Substitutions in a minibinder against acyl-(acyl-carrier-protein)--UDP-N-acetylglucosamine O-acyltransferase

The target is bacterial acyl-(acyl-carrier-protein)--UDP-N-acetylglucosamine O-acyltransferase.

Target sequence: MAYAHIAHDCVVGSNVIMANCATLAGHVEVDNYVIFGGLCAVHQFCRIGKYAFISGLTGIPKDVPPYIIAAGPRAKPYGLNVVGLERHNFSKEEILILKKAYRLLFRSSLPLNTSLKIIQEELEGKHIEELVDFITNSKRGICR

Starting binder sequence: DEYFKIKLGNNTILIADGESVKKKFGGDKPVVSFEFKDGKLRVLREISFDSFSDDLRIKKIRLRR

Co-folded model of the target and the binder:
């Protein structure tokens, strides 16, 4: 049985999949290539970054950065979405660079601004620029 | 030309750039609507989909002339 709900004023990108009972509250923005597992719920005004994978039964109270797996009833990052990135022809070098950024952001115990500074100083590439831009422009803050 | 293809079970809708579509998916209510404009698919009114089989899939596509 499949059922999905998209509330008013949501914006949905290309190649988005919503599994059974995935629910978006109002004013949610979903970037390209996002996949929602079943029974996910997204709080109003959240933005879901490109290539994110939202595991089943996930509750999203804040923005989800691009390229990551988010899970849990109060969503936390659970790694880089390597499978999705490989499926969309990201190179091994691009994925490695994103893994380094992921570790700095989510495994280092550093303050967010410190992690962003290190990423901007030491890592480069279009995907890094998009990741940093997403996080710095987040109005609700990100899931950490 | 570009379209958003929205698929839920056996129901498929194509929405062309610059178009709005109002559609009922099963039953009588509610009527829901989408707008494809400026490369984005915007939900003008909230929507609910009922299906017994498949995920909701939304994909921008390009039809060949």
């Amino acid at each position: 049985m499949a059922y999905a709900h998209i509330a008013h004023d949501c914006v949905v990108g290309s190649n988005v999949i919503m599994a059974n009972c995935a629910t978006l509250a109002g004013h949610v923005e979903v970037d390209n290539y996002v996949i929602f597992g079943g029974l996910c719920a997204v709080h109003q005004f959240c933005r879901i970054g490109k290539y994110a994978f939202i595991s089943g039964l996930t509750g999203i109270p804040k923005d989800v950065p691009p390229y990551i797996i988010a899970a849990g009833p109060r969503a936390k990052p659970y790694g880089l979405n390597v499978v999705g990135l490989e499926r969309h022809n990201f190179s091994k070098e691009e994925i490695l660079i994103l893994k380094k950024a992921y570790r700095l952001l989510f495994r280092s115990s550093l303050p967010l601004n410190t992690s962003l500074k290190i990423i901007q100083e030491e890592l480069e590439g279009k995907h890094i620029e998009e990741l940093v831009d997403f996080i710095t422009n987040s109005k609700r803050g990100i899931c950490r | 030309d570009e379209y958003f293809k929205i698929k839920l079970g056996n129901n498929t809708i194509l929405i062309a750039d610059g178009e709005s579509v109002k559609k009922k998916f099963g039953g009588d209510k509610p009527v829901v609507s989408f707008e494809f404009k400026d490369g984005k698919l915007r939900v003008l009114r909230e929507i609910s989909f009922d299906s017994f089989s498949d995920d909701l899939r939304i994909k921008k596509i390009r039809l060949r002339r």

All structures and effects described here come from computation, not from experiment.

The first candidate carries S48F, in strand 6 of the binder, and is predicted to perform about like the starting sequence. Neither settles into a reliable position on the target, so there are no contacts to compare. The starting sequence remains the parent sequence, to which the next substitution is applied.

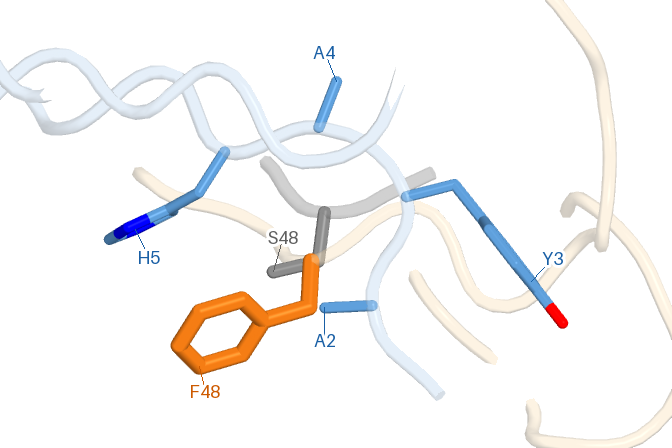
Binder substitution S48F near target A2, Y3, A4 and H5, with the old side chain in gray, the new one in orange and target residues in blue. Each close-up shows one of several predicted models, with close polar atoms joined by dashes; only those that persist from model to model count as bonds in the text.

If I47A is introduced into the same strand, binding is predicted to improve. A defined complex now appears, in which A47 forms a backbone hydrogen bond with target I6. That bond needs no particular side chain, so the smaller alanine may simply let the two strands approach each other. This candidate becomes the parent sequence.

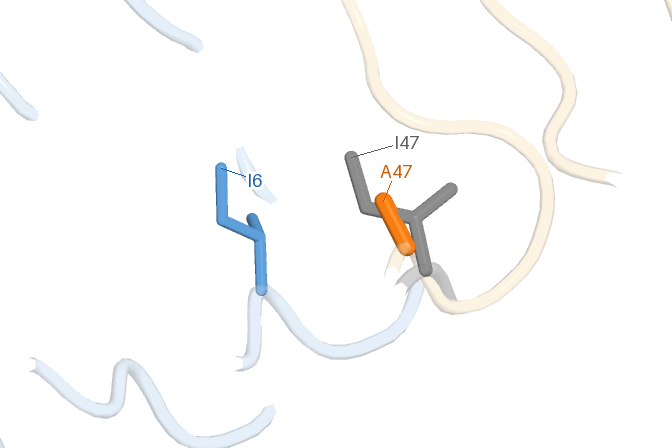
Binder substitution I47A beside target I6.

Swapped into strand 5, L41Y greatly impairs predicted binding. L41 pairs through its backbone with target V12, whereas the tyrosine candidate has no dependable binding mode. A large ring with a polar tip may be hard to accommodate beside the paired strands.

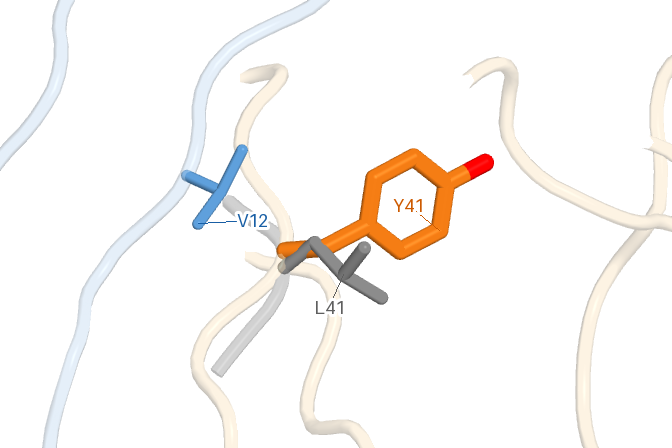
Binder substitution L41Y beside target V12.

If we introduce D55K in strand 7, we see much looser binding in the model. D55 rests against target I17 and A19, and with lysine the complex is no longer well defined. The substitution both lengthens the side chain and reverses its charge, and these nonpolar contacts do not reveal which matters.

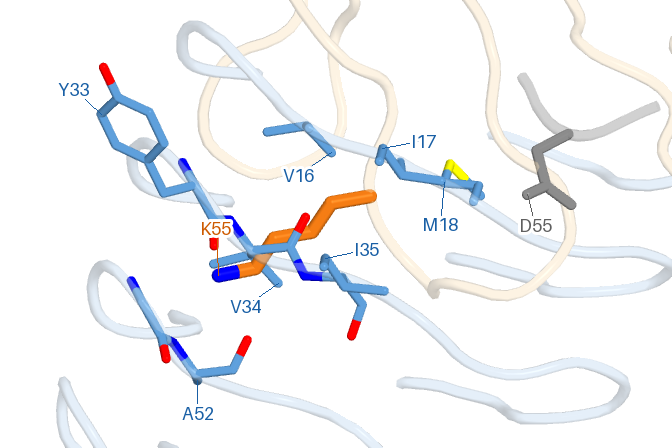
Binder substitution D55K, overlaid on the parent complex, near target V16, I17, M18, Y33 and I35.

After K60F, also in strand 7, the binder is expected to bind far more loosely. K60 makes a backbone hydrogen bond to target S14, in a loop, but the phenylalanine candidate finds no settled position. That bond alone does not explain the sensitivity to the side chain.

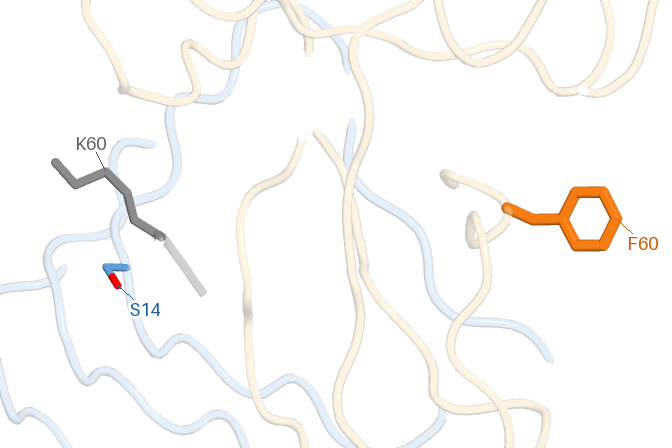
Binder substitution K60F, overlaid on the parent complex, beside target S14.

Assessed with V43F, F52S and K59E together, the binder is predicted to underperform the parent sequence. In strand 5, F43 keeps the backbone bonds of valine to target D9 and C10, while its packing moves from target I6 and C10 to I6 and V12. Serine at loop position 52 gives up the contact of phenylalanine with target A2. In strand 7, E59 lies against target N15 as lysine does. The lost contact is a plausible cost, but the three effects cannot be separated.

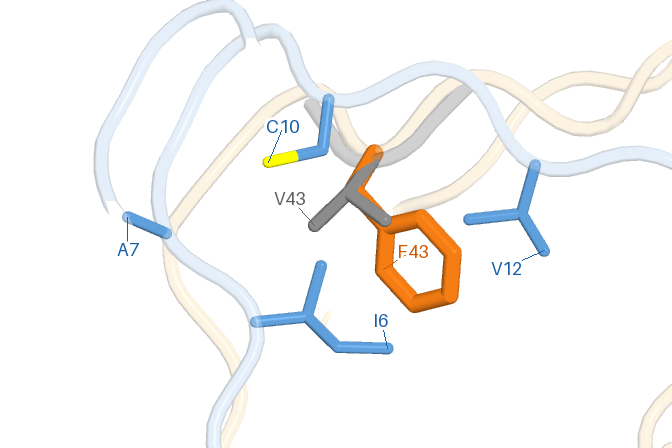
Binder substitution V43F among target I6, A7, C10 and V12.

If K59I is introduced, binding is predicted to weaken sharply. The lysine contact with target N15 gives way to an uncertain complex. Since the preceding candidate keeps this contact with glutamate, a flexible, polar side chain may suit the asparagine better than a branched hydrocarbon.

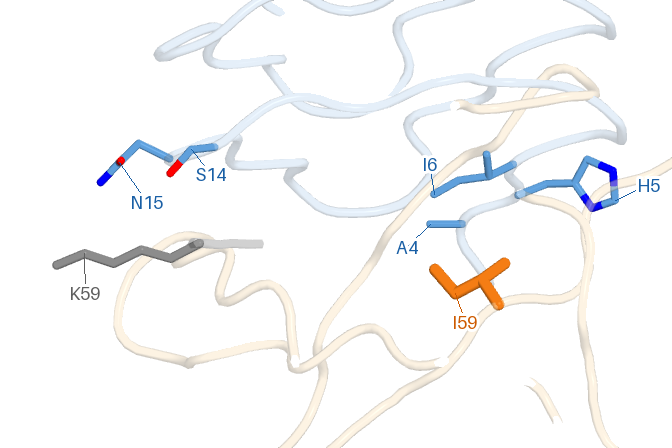
Binder substitution K59I, overlaid on the parent complex, with target A4, H5, I6, S14 and N15.

Placed in the parent sequence, L41A severely impairs modelled binding. Alanine could in principle make the same backbone bond to target V12, yet no reliable complex forms. With both a larger and a smaller residue disfavored, the size and shape of leucine probably help hold this strand in place.

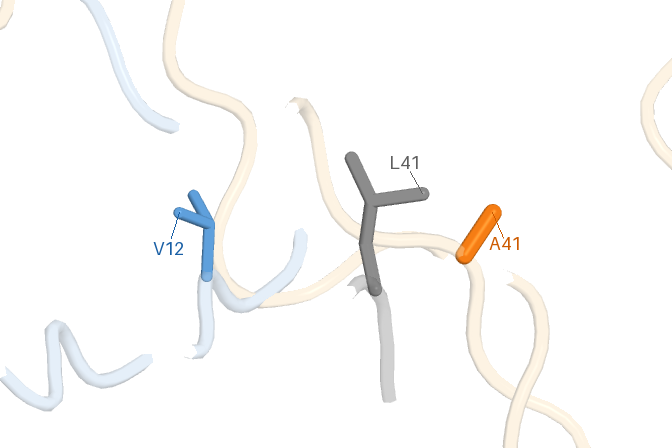
Binder substitution L41A, overlaid on the parent complex, beside target V12.

If we introduce F52S alone, the prediction is much looser binding. The ring that packs against target A2 is removed, and the binder's placement becomes uncertain. This suggests that the ring supports the parent complex, although the earlier triple candidate keeps a defined interface with serine here.

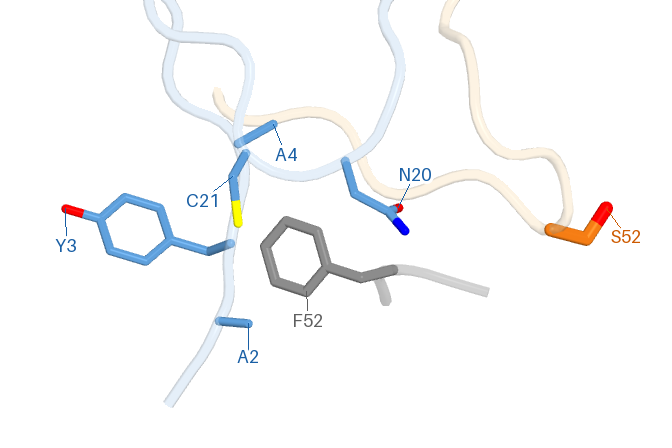
Binder substitution F52S, overlaid on the parent complex, near target A2, Y3, A4, N20 and C21.

After E46D, in the loop preceding strand 6, the binder is expected to bind far more tightly. Both residues pack against target H5 and A7, but glutamate hydrogen-bonds to H5, whereas aspartate bonds to the backbone of target H8. The charge is unchanged, so the gain probably comes from geometry: a carboxylate held one methylene closer has less freedom to lose and may fit the target loop better. The candidate, carrying I47A and E46D, becomes the parent sequence.

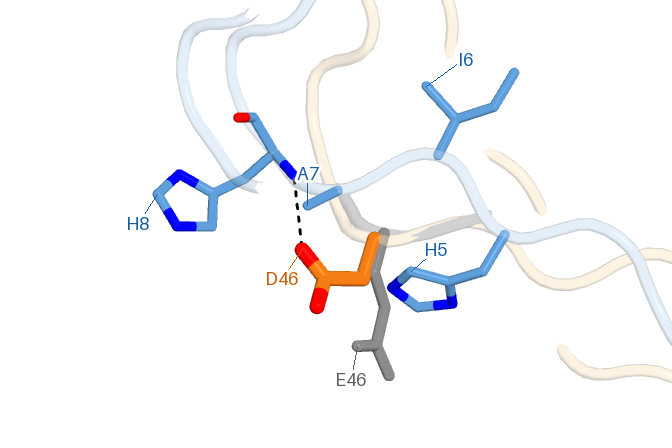
Binder substitution E46D beside target H5, I6, A7 and H8.

Assessed with K60I, the binder falls far below the new parent sequence in the prediction. The complex that holds the backbone bond to target S14 is no longer well defined. As with phenylalanine, a hydrophobic residue introduced here on its own is poorly tolerated, for reasons the contacts leave open.

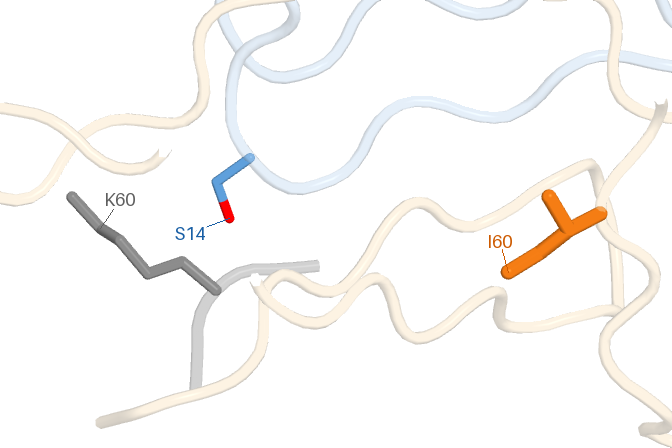
Binder substitution K60I, overlaid on the parent complex, beside target S14.

If F4Y is introduced into strand 1, binding is predicted to weaken. Either ring packs against target G13. Elsewhere, binder D46 gains a hydrogen bond to target H5 and binder F52 gains contact with target M1, so the contacts do not account for the decline. The added hydroxyl may lose water without finding a partner.

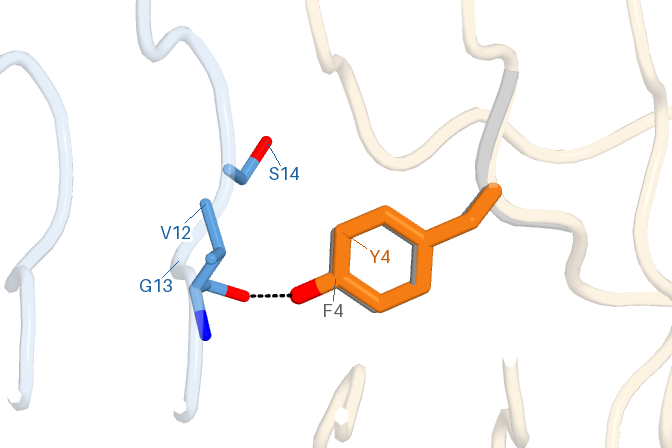
Binder substitution F4Y near target V12, G13 and S14.

Swapped in at position 59, K59L strongly impairs computed binding. The packing against target N15 disappears along with any dependable binding mode. Leucine thus behaves like isoleucine, which points to lost polarity more than to the position of the branch.

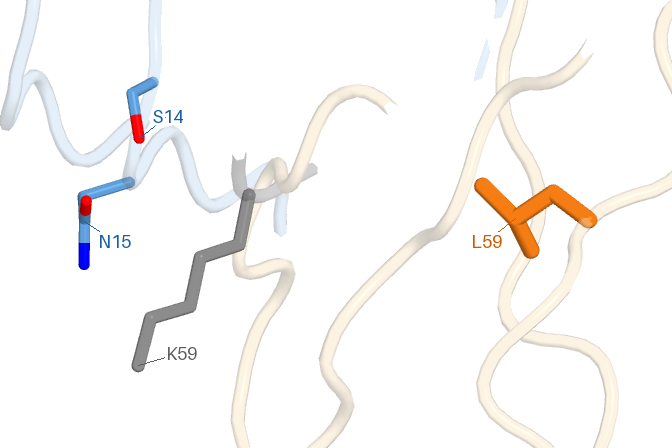
Binder substitution K59L, overlaid on the parent complex, near target S14 and N15.

If we introduce D46M, I58M and K60Q together, modelled binding is much looser. In the parent sequence, D46 bonds to the backbone of target H8, I58 packs on target V12 and pairs with target N15 and V16, and K60 bonds to target S14. The candidate has no settled position. Methionine cannot reproduce the hydrogen bonding of a carboxylate, but no single substitution can be blamed.

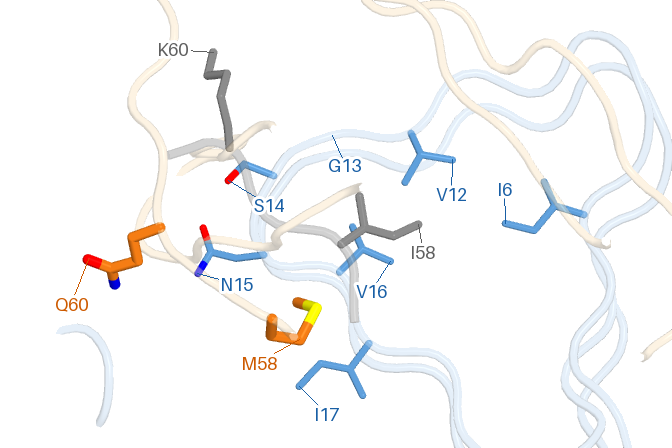
Binder substitutions I58M and K60Q, overlaid on the parent complex, near target I6 and V12 through I17.

After F49Y, in strand 6, the binder is expected to bind far more loosely. F49 pairs through its backbone with target A4 and packs against target I6, while the tyrosine candidate yields no reliable complex. The only addition is a hydroxyl, which probably suits this nonpolar contact poorly.

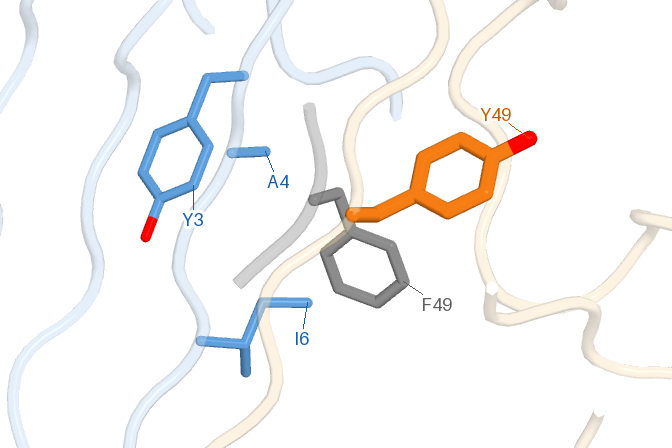
Binder substitution F49Y near target Y3, A4 and I6.

Assessed with R42N, S48V and D50Y, the binder is predicted to perform far below the parent sequence. Where arginine packs on target V11, the shorter N42 only grazes target C10 and V11. V48 retains contact with target Y3 and H5 but cannot make the hydrogen bond of serine to H5. Y50 packs on target M1 and Y3, improving on the faint contact of aspartate with target A2 and Y3. Binder D46 also gains a bond to target H5, and binder F52 reaches target M1. The losses may outweigh these gains, though their individual shares are unknown.

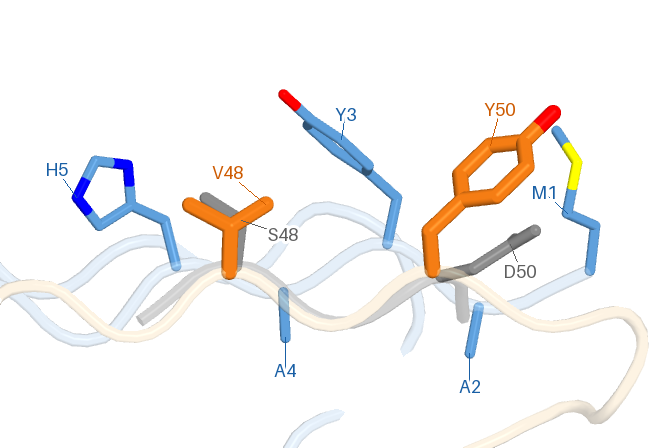
Binder substitutions S48V and D50Y along target M1 through H5.

If S48F is introduced into the present parent sequence, binding is predicted to weaken greatly. The ring packs on target Y3 and H5, but the serine hydrogen bond to H5 is lost. New contacts of binder D46 with target H5 and binder D50 with target Y3 apparently do not compensate. The same substitution is neutral in the starting sequence, which has no defined interface to disturb.

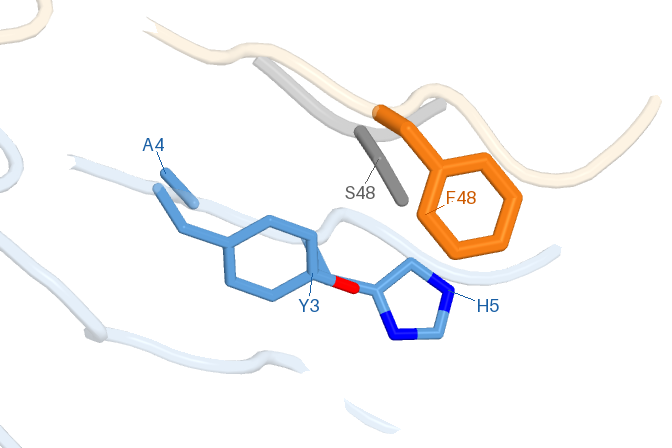
Binder substitution S48F beside target Y3, A4 and H5.

Swapped in together, V43F, S48F and K60I boost predicted binding. F43 packs on target I6 and V12 in place of I6 and C10, and keeps its backbone bonds to target D9 and C10. F48 packs on target H5, giving up the contact of serine with target Y3 and its hydrogen bond to H5. I60 keeps the backbone bond to target S14 and adds packing there. Binder K40 gains contact with target G13 and binder D46 a bond to target H5, while binder F4, I58 and K59 lose their packing on target G13, V12 and N15, respectively.

Since S48F and K60I are each strongly unfavorable alone in this parent sequence, the benefit appears to depend on context. F43 may take over target V12 from binder I58 and allow the interface to resettle, but V43F is never assessed alone. All three substitutions are kept.

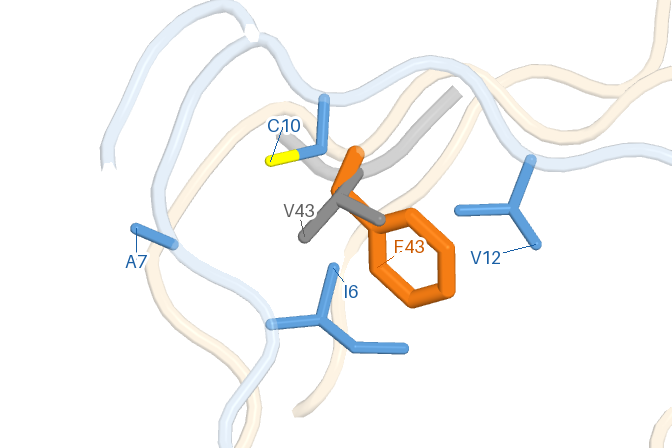
Binder substitution V43F among target I6, A7, C10 and V12.

This candidate is the best overall. It carries V43F, E46D, I47A, S48F and K60I, has a confidently modelled interface, and is predicted to bind far better than the starting sequence.

Final binder sequence: DEYFKIKLGNNTILIADGESVKKKFGGDKPVVSFEFKDGKLRFLRDAFFDSFSDDLRIKIIRLRR

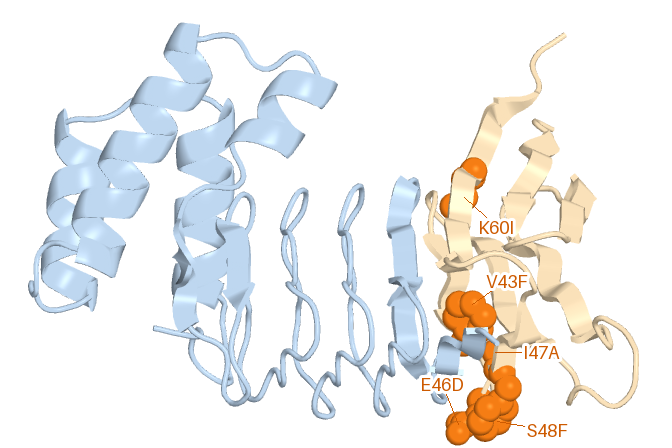
The final complex, with the target in pale blue, the binder in pale orange and the side chains that differ from the start as orange spheres.

The predictions favor a binder that pairs its backbone with the target's strands. Binder L41 and F43 pair with target V12, D9 and C10; binder A47, F49 and S51 with target I6, A4 and A2; and binder L56 and I58 with target M18, N15 and V16. Nonpolar packing accompanies these bonds, with binder F43 and F49 on target I6 and binder L56 on target A4 and M18. Binder K40 and R42 lie against target V11, K40 adds a salt bridge to target D31, and binder D55 and R57 cover target I17.

The preferred binder side chains are a small one at 47, a short carboxylate at 46 for the target's H5 to H8 segment, leucine at 41, aspartate at 55, and phenylalanine at 4, 49 and 52. The predictions disfavor tyrosine at 4, 41 or 49, truncation at 41 or 52, lysine at 55, and branched hydrophobic residues at 59. Phenylalanine at 48 and isoleucine at 60 are favored only in combination with each other and with F43.